This site on ribosomal RNA large subunit methyltransferase H, from a Polyangiaceae bacterium, posed a problem of mixed chemistry. Aromatic and aliphatic side chains lay among charged ones, so a binder had to cover greasy surface without stranding polar groups. Nothing was assayed: all structures and effects on binding were model predictions.

Target sequence: MRITIAAVGKIKERYVREAIDDYASRVRRYATFEERELDDLADASLADAITKAAKQATVVPLDSRGEELDSRGFASLIEKLSRTGKGDVTFAIGGKDGLGPKSLALGPRVLSLSKMTWPHRLARLMLVEQIYRAFTILNNEPYAGL

Starting minibinder: HKKNMSKKERRKKVKKDLKKLFKKLEENGADPSEIMFALIEFFVKRGMYSGALSKLTEIFNAMAKLKEKGGSNSEIIKAAKKILEDYIDEI

Modelled complex:
Amino acid sequence: MRITIAAVGKIKERYVREAIDDYASRVRRYATFEERELDDLADASLADAITKAAKQATVVPLDSRGEELDSRGFASLIEKLSRTGKGDVTFAIGGKDGLGPKSLALGPRVLSLSKMTWPHRLARLMLVEQIYRAFTILNNEPYAGL
Amino acid sequence: HKKNMSKKERRKKVKKDLKKLFKKLEENGADPSEIMFALIEFFVKRGMYSGALSKLTEIFNAMAKLKEKGGSNSEIIKAAKKILEDYIDEI
């Protein structure tokens, strides 16, 4: 399984970058994991950039109006995606103004992080943490001392 | 040589420093986004990645619920503080 996070913008806070890198290293115990930093493009051009980053992967756009999942529901989604086609998934995260209609239409379902994360700059950290948590659930492994 | 402290001593110091952080956040009227960034920085600087950072989603959801119900910044900060203090007491 290959997991890609395709996200608009740069992580400016060194401490956020360090936290993401730590979780990414943990995710790599279970899957191939990549990050793709996208330019802040207009919707049509951004949709093309997301498609190029995804290659043949299933695209899951993130938007506040999308489907909300708890951690077990997200783990079930990861497992289902691992069995779909080649088992590759690309999560797409927009910039400050979110994803436009063409980018939102790239995948069969849109995921909401409104209960998992607050500002878009934290969405990348919260997503990679939730991906790691999903793998610990799927493998019946301890996480955060519980 | 900060790494030579016992686990119990390190936990006690983290709790003390965390109480100071929350006091500053409350005095400054920090919003939930500012609280989240401050907490991430606090734990990353202390090398406490997957442990304390595993609570960020829970903390964010608790603060969001209180803000939706019209909760004060003091109530929002108190909820975040309780989640983290309970976590630190578990480890």

The binder faced the target with helices 2 and 3. Each variant carried substitutions in the binder and was compared with the reference, the best design up to that point.

## Variant 1: F60N

Introduced into the starting binder, F60N was a large predicted setback. F60, in helix 3, had packed against target W118. Asparagine kept that contact and hydrogen-bonded to target S114, but binder M36 and F37 lost some hydrophobic packing. New contacts here and elsewhere apparently did not compensate.

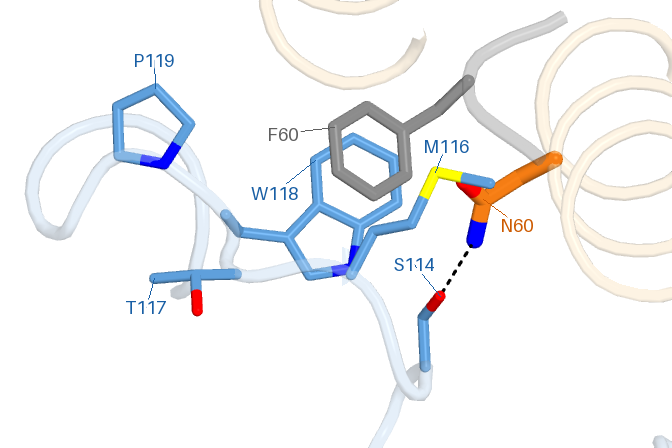
F60N near target S114 and W118, with the old side chain gray, the new one orange and target residues blue. These views use one predicted model apiece and draw its polar contacts as dashes; some don't hold up in repeat predictions, and the text doesn't count them.

## Variant 2: F37K

The F37K variant, modelled with the target, seemed a far weaker binder. F37, in helix 2, had covered target Y15, V16, R121 and L122. Lysine gave no reliable pose, plausibly because it put positive charge into a greasy patch beside an arginine.

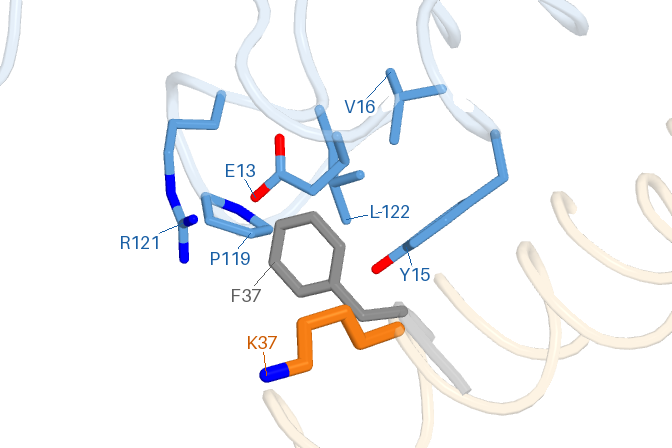
F37K laid onto the earlier pose, near target Y15, V16, R121 and L122.

## Variant 3: M36W and L53I

Swapped into the reference, M36W and L53I sharply impaired predicted binding. M36 had rested on target L122, and L53 on target Y23. The complex could no longer be modelled confidently. Tryptophan's bulk or isoleucine's branching may have fitted badly, but their effects were not separated.

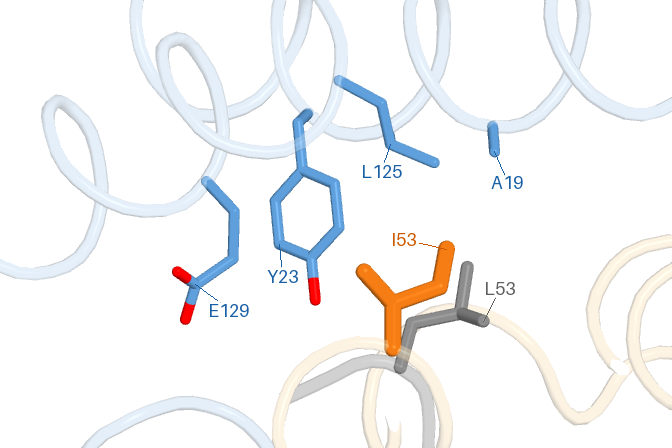
L53I near target A19, Y23, L125 and E129.

## Variant 4: S54Y and K67R

Together, S54Y and K67R were a major predicted setback. S54 had touched target Y143 and bonded through its backbone to target R133. Tyrosine kept both partners and reached target A144, while position 67 made no steady contact either way. Binder F37, V44 and Y49 lost some packing, suggesting a disturbed fit.

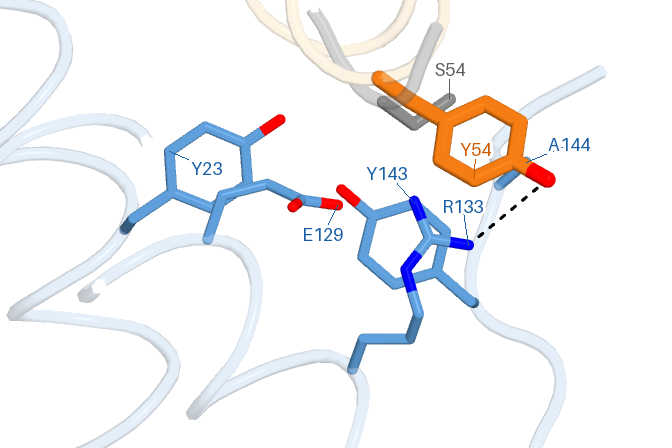
S54Y near target R133, Y143 and A144.

## Variant 5: F60A

The modelled F60A variant appeared to be a stronger binder. Alanine still touched target W118 and added target M126, while binder P32 gained target M116. Removing the ring probably let the surfaces settle together without introducing a polar group. This became the reference.

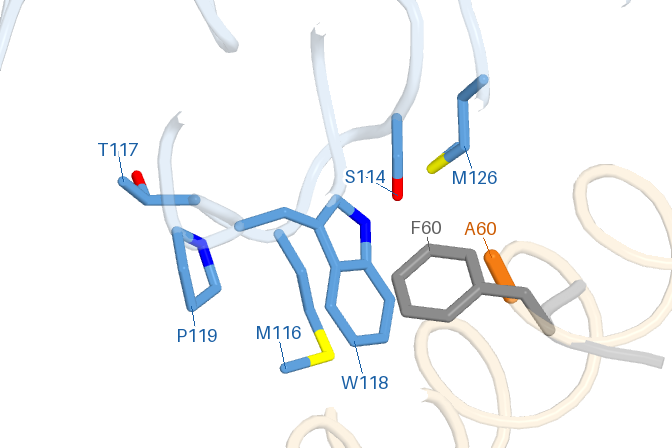
F60A near target M116, W118 and M126.

## Variant 6: Y49F and S54A

In the new reference, Y49F and S54A greatly impaired predicted binding. The pose shifted, and position 49 exchanged target E18, A19 and D22 for Y23 and L125. Position 54 lost steady contact, and binder P32 and S33 lost their packing. Each substitution removed a hydroxyl, so either could have mattered.

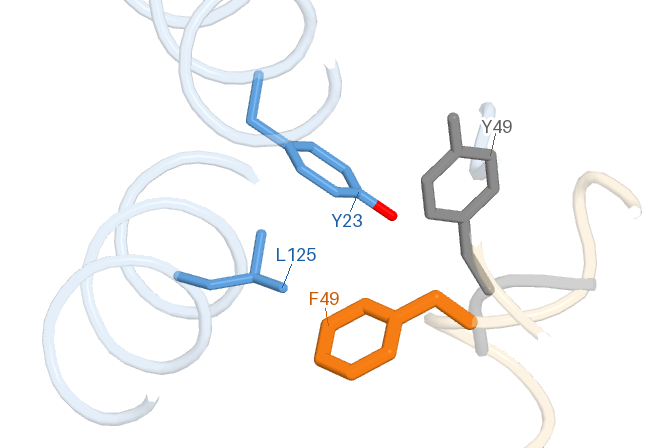
Y49F near target Y23 and L125, with the old binder laid onto the new pose.

## Variant 7: V44D and K67F

Introducing V44D and K67F was a predicted setback. V44 had packed on target Y15 and E18. Aspartate kept Y15 and formed a salt bridge with target R14, but lay near the like charge of E18, a possible cost. Position 67 touched target M116 both before and after.

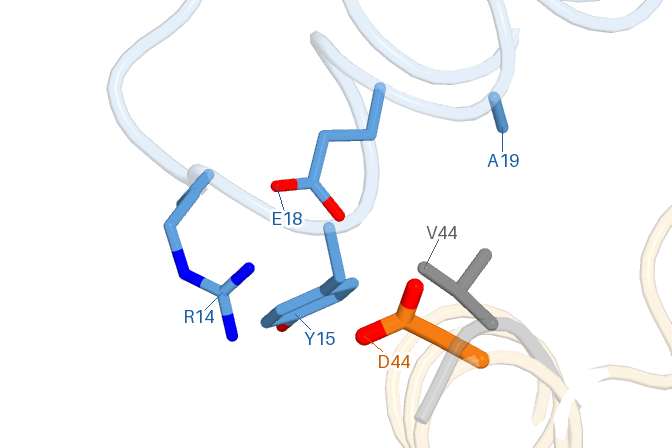
V44D near target R14, Y15 and E18.

## Variant 8: P32K

The P32K variant looked a much weaker binder in the model. Lysine retained proline's contacts with target M116 and W118 and bonded to the backbone of target T117. However, binder A60 lost target M126 and binder K67 lost target M116. Compact, rigid proline may have seated helix 2 better.

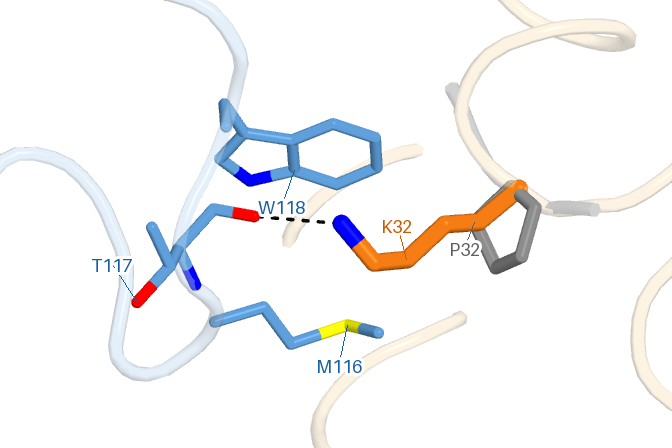
P32K near target M116, T117 and W118.

## Variant 9: G51K and S54D

Swapped in together, G51K and S54D impaired predicted binding. The binder took a different pose, and position 54 lost its links to target Y23, R133 and Y143. Position 51 had no steady contact before or after, and neither new charge found a lasting target partner.

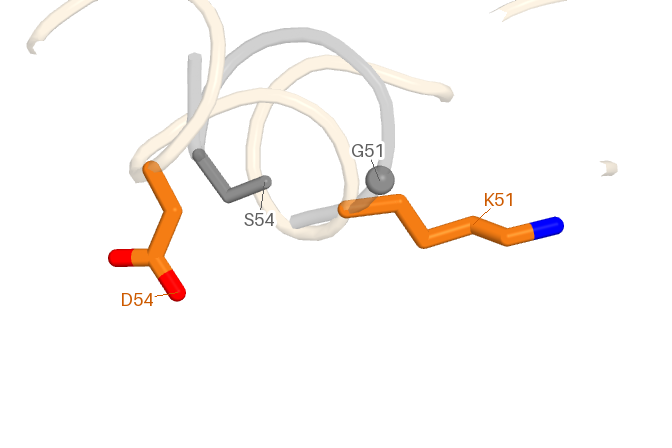
S54D and G51K, with the old binder laid onto the new pose and no target residue close enough to draw.

## Variant 10: L53R

L53R was a large setback for predicted binding. Leucine had packed on target Y23. In a different pose, arginine formed a salt bridge with target D22 but approached the positive target R26. The ion pair seemed a poor trade for the hydrophobic contact.

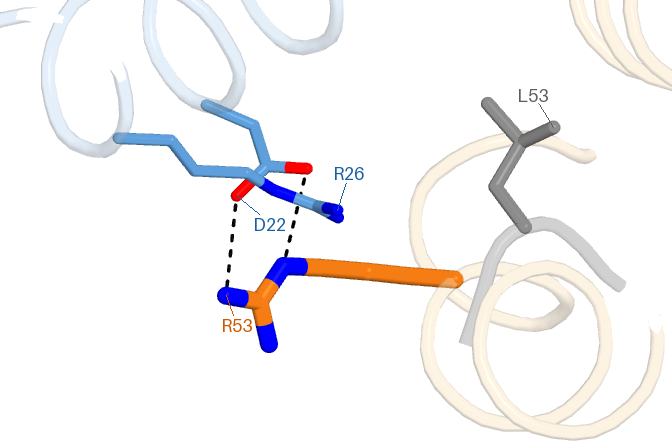
L53R near target D22 and R26, with the old binder laid onto the new pose.

## Variant 11: A60E

Modelled with the target, the A60E variant seemed a far weaker binder. Alanine had nestled against target W118 and M126, whereas glutamate yielded no trustworthy pose. Burying a carboxylate there would probably be costly, consistent with asparagine's poor showing.

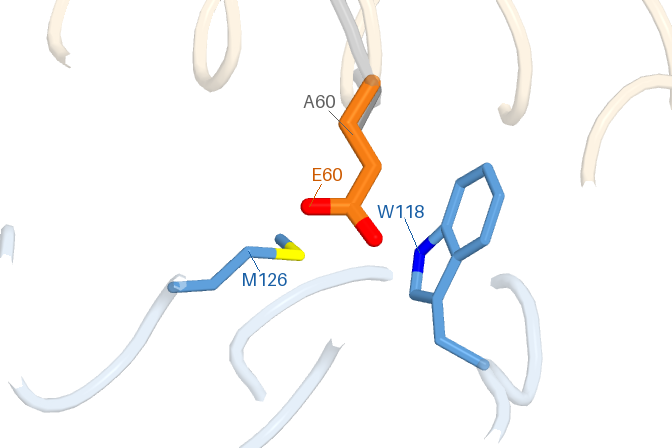
A60E laid onto the earlier pose, near target W118 and M126.

## Variant 12: P32Q and A64R

The P32Q and A64R substitutions severely impaired predicted binding. Glutamine kept proline's partners, target M116 and W118. Arginine kept alanine's contact with target M116, adding target K115 and a salt bridge to target E68. Yet binder A60 and K67 lost the same contacts as with P32K, hinting that longer side chains unsettled this region.

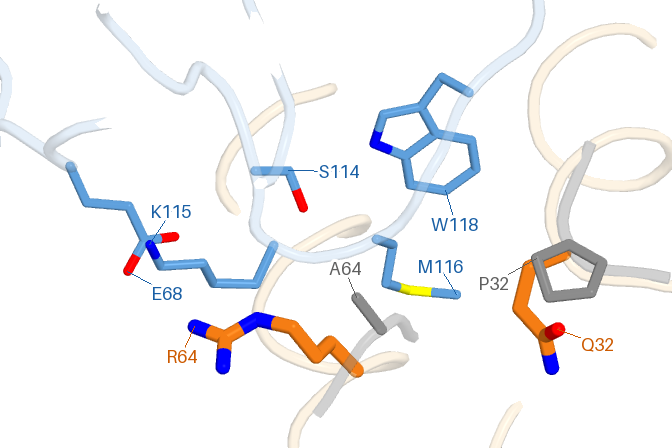
A64R and P32Q near target E68, K115, M116 and W118.

## Variant 13: Y49L

Introduced alone, Y49L was a major predicted setback. Tyrosine had lain across target E18, A19 and D22, while leucine only grazed target A19 and L125. Binder V44 lost target E18, and binder S54 lost its bond to target R133, so the disturbance apparently spread.

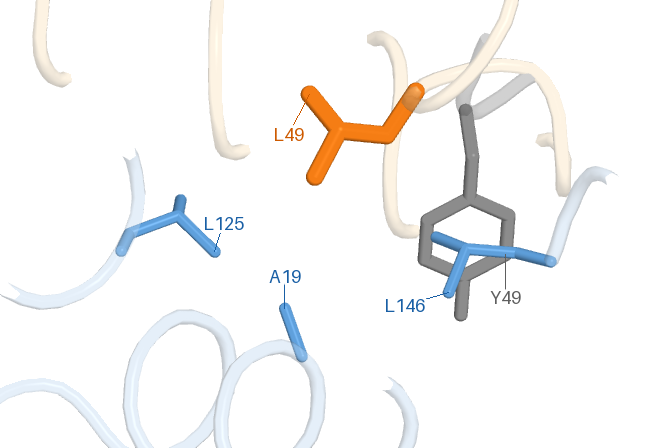
Y49L near target A19 and L125, with the old binder laid onto the new pose.

## Variant 14: V44W and G51A

The variant with V44W and G51A was seemingly a weaker binder in the model. Tryptophan kept valine's packing on target Y15 and E18, reached target R14 and hydrogen-bonded to E18. Position 51 still made no steady contact, and binder L53 gained target A19. These added contacts did not explain the decline.

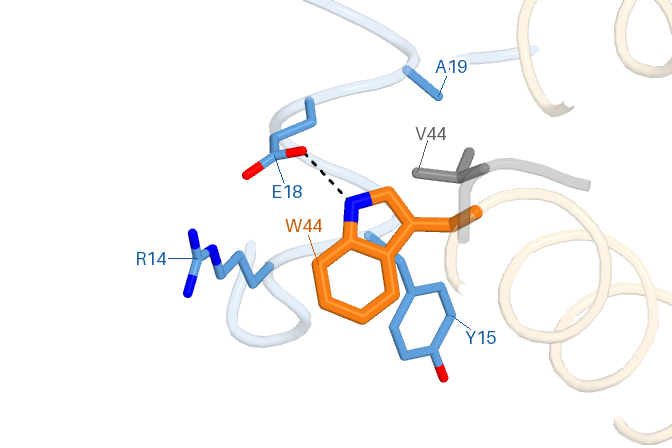
V44W near target R14, Y15 and E18.

## Variant 15: K55R

Swapped into the reference, K55R left predicted binding about the same. Lysine had no steady target partner, whereas arginine bonded to the backbone of target A144. Such a peripheral bond may have offered little over hydration, and the substitution was not kept.

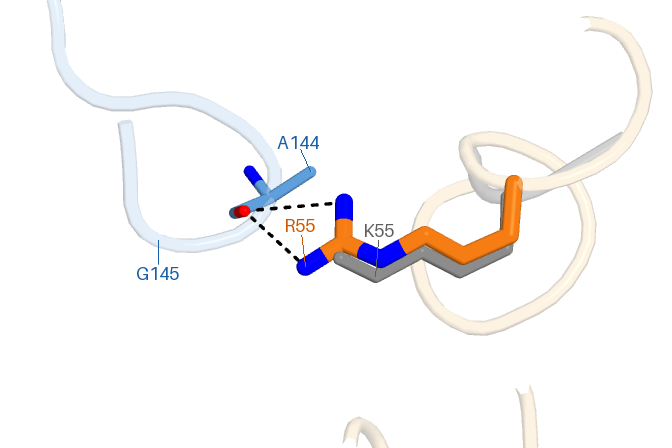
K55R near target A144 and G145.

## Variant 16: Y49N and S50W

Together, Y49N and S50W were a predicted improvement. Y49 had touched target E18, A19 and D22, and S50 had touched target Y23, but neither replacement made steady contact. The contacts therefore did not explain the gain, and neither substitution could be credited alone. Both were carried forward.

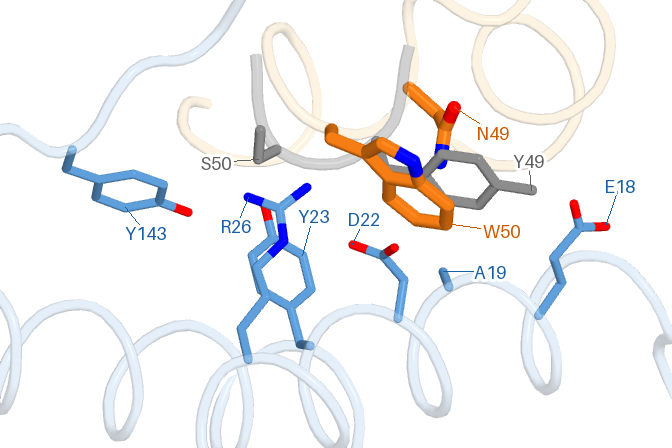
S50W and Y49N near target E18, A19, D22 and Y23.

## Variant 17: L53M

The modelled L53M variant appeared to be a weaker binder. Methionine kept leucine's contact with target Y23 and added target L125. Its flexibility may have cost more than the extra reach gained, though the contacts alone did not explain the result.

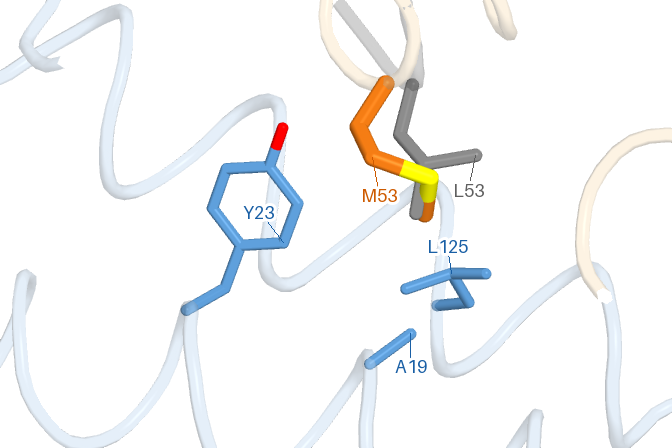
L53M near target Y23 and L125.

## What the predictions favored

The best design combined F60A, Y49N and S50W. It was predicted to bind far better than the starting binder, with a confidently modelled interface.

Final sequence: HKKNMSKKERRKKVKKDLKKLFKKLEENGADPSEIMFALIEFFVKRGMNWGALSKLTEIANAMAKLKEKGGSNSEIIKAAKKILEDYIDEI

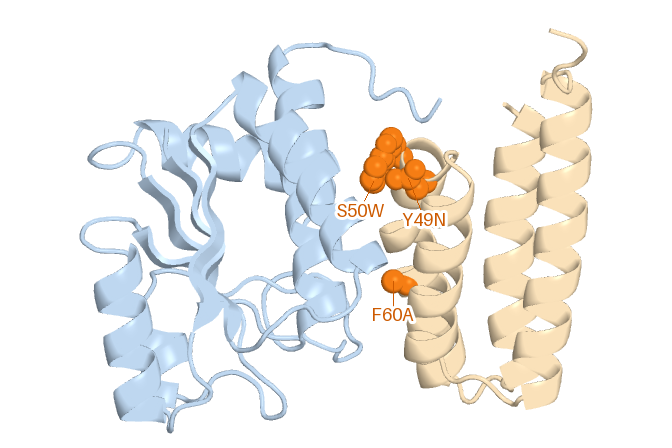
The final complex, with the target pale blue, the binder pale orange and side chains differing from the start as orange spheres.

On helix 2, the predictions favored a largely nonpolar face. Binder P32 lay on target M116 and W118, M36 on W118 and L122, and aromatic F37 on V16, P119, R121 and L122. Binder I40, E41 and V44 surrounded target Y15.

On helix 3, they favored leucine at 53 against target Y23 and a small nonpolar residue at 60 against target W118 and M126. Binder S54 and T57 supplied hydrogen bonds to target R133 and Q130, and every variant replacing S54 fared worse, though each carried another substitution. Positions 49 and 50 did best as asparagine and tryptophan together, without steady target contact.

The predictions argued against charge at binder positions 32, 37, 53 and 60, and against polar or bulky residues at 60. New hydrogen bonds and salt bridges were no reason to give up close hydrophobic packing.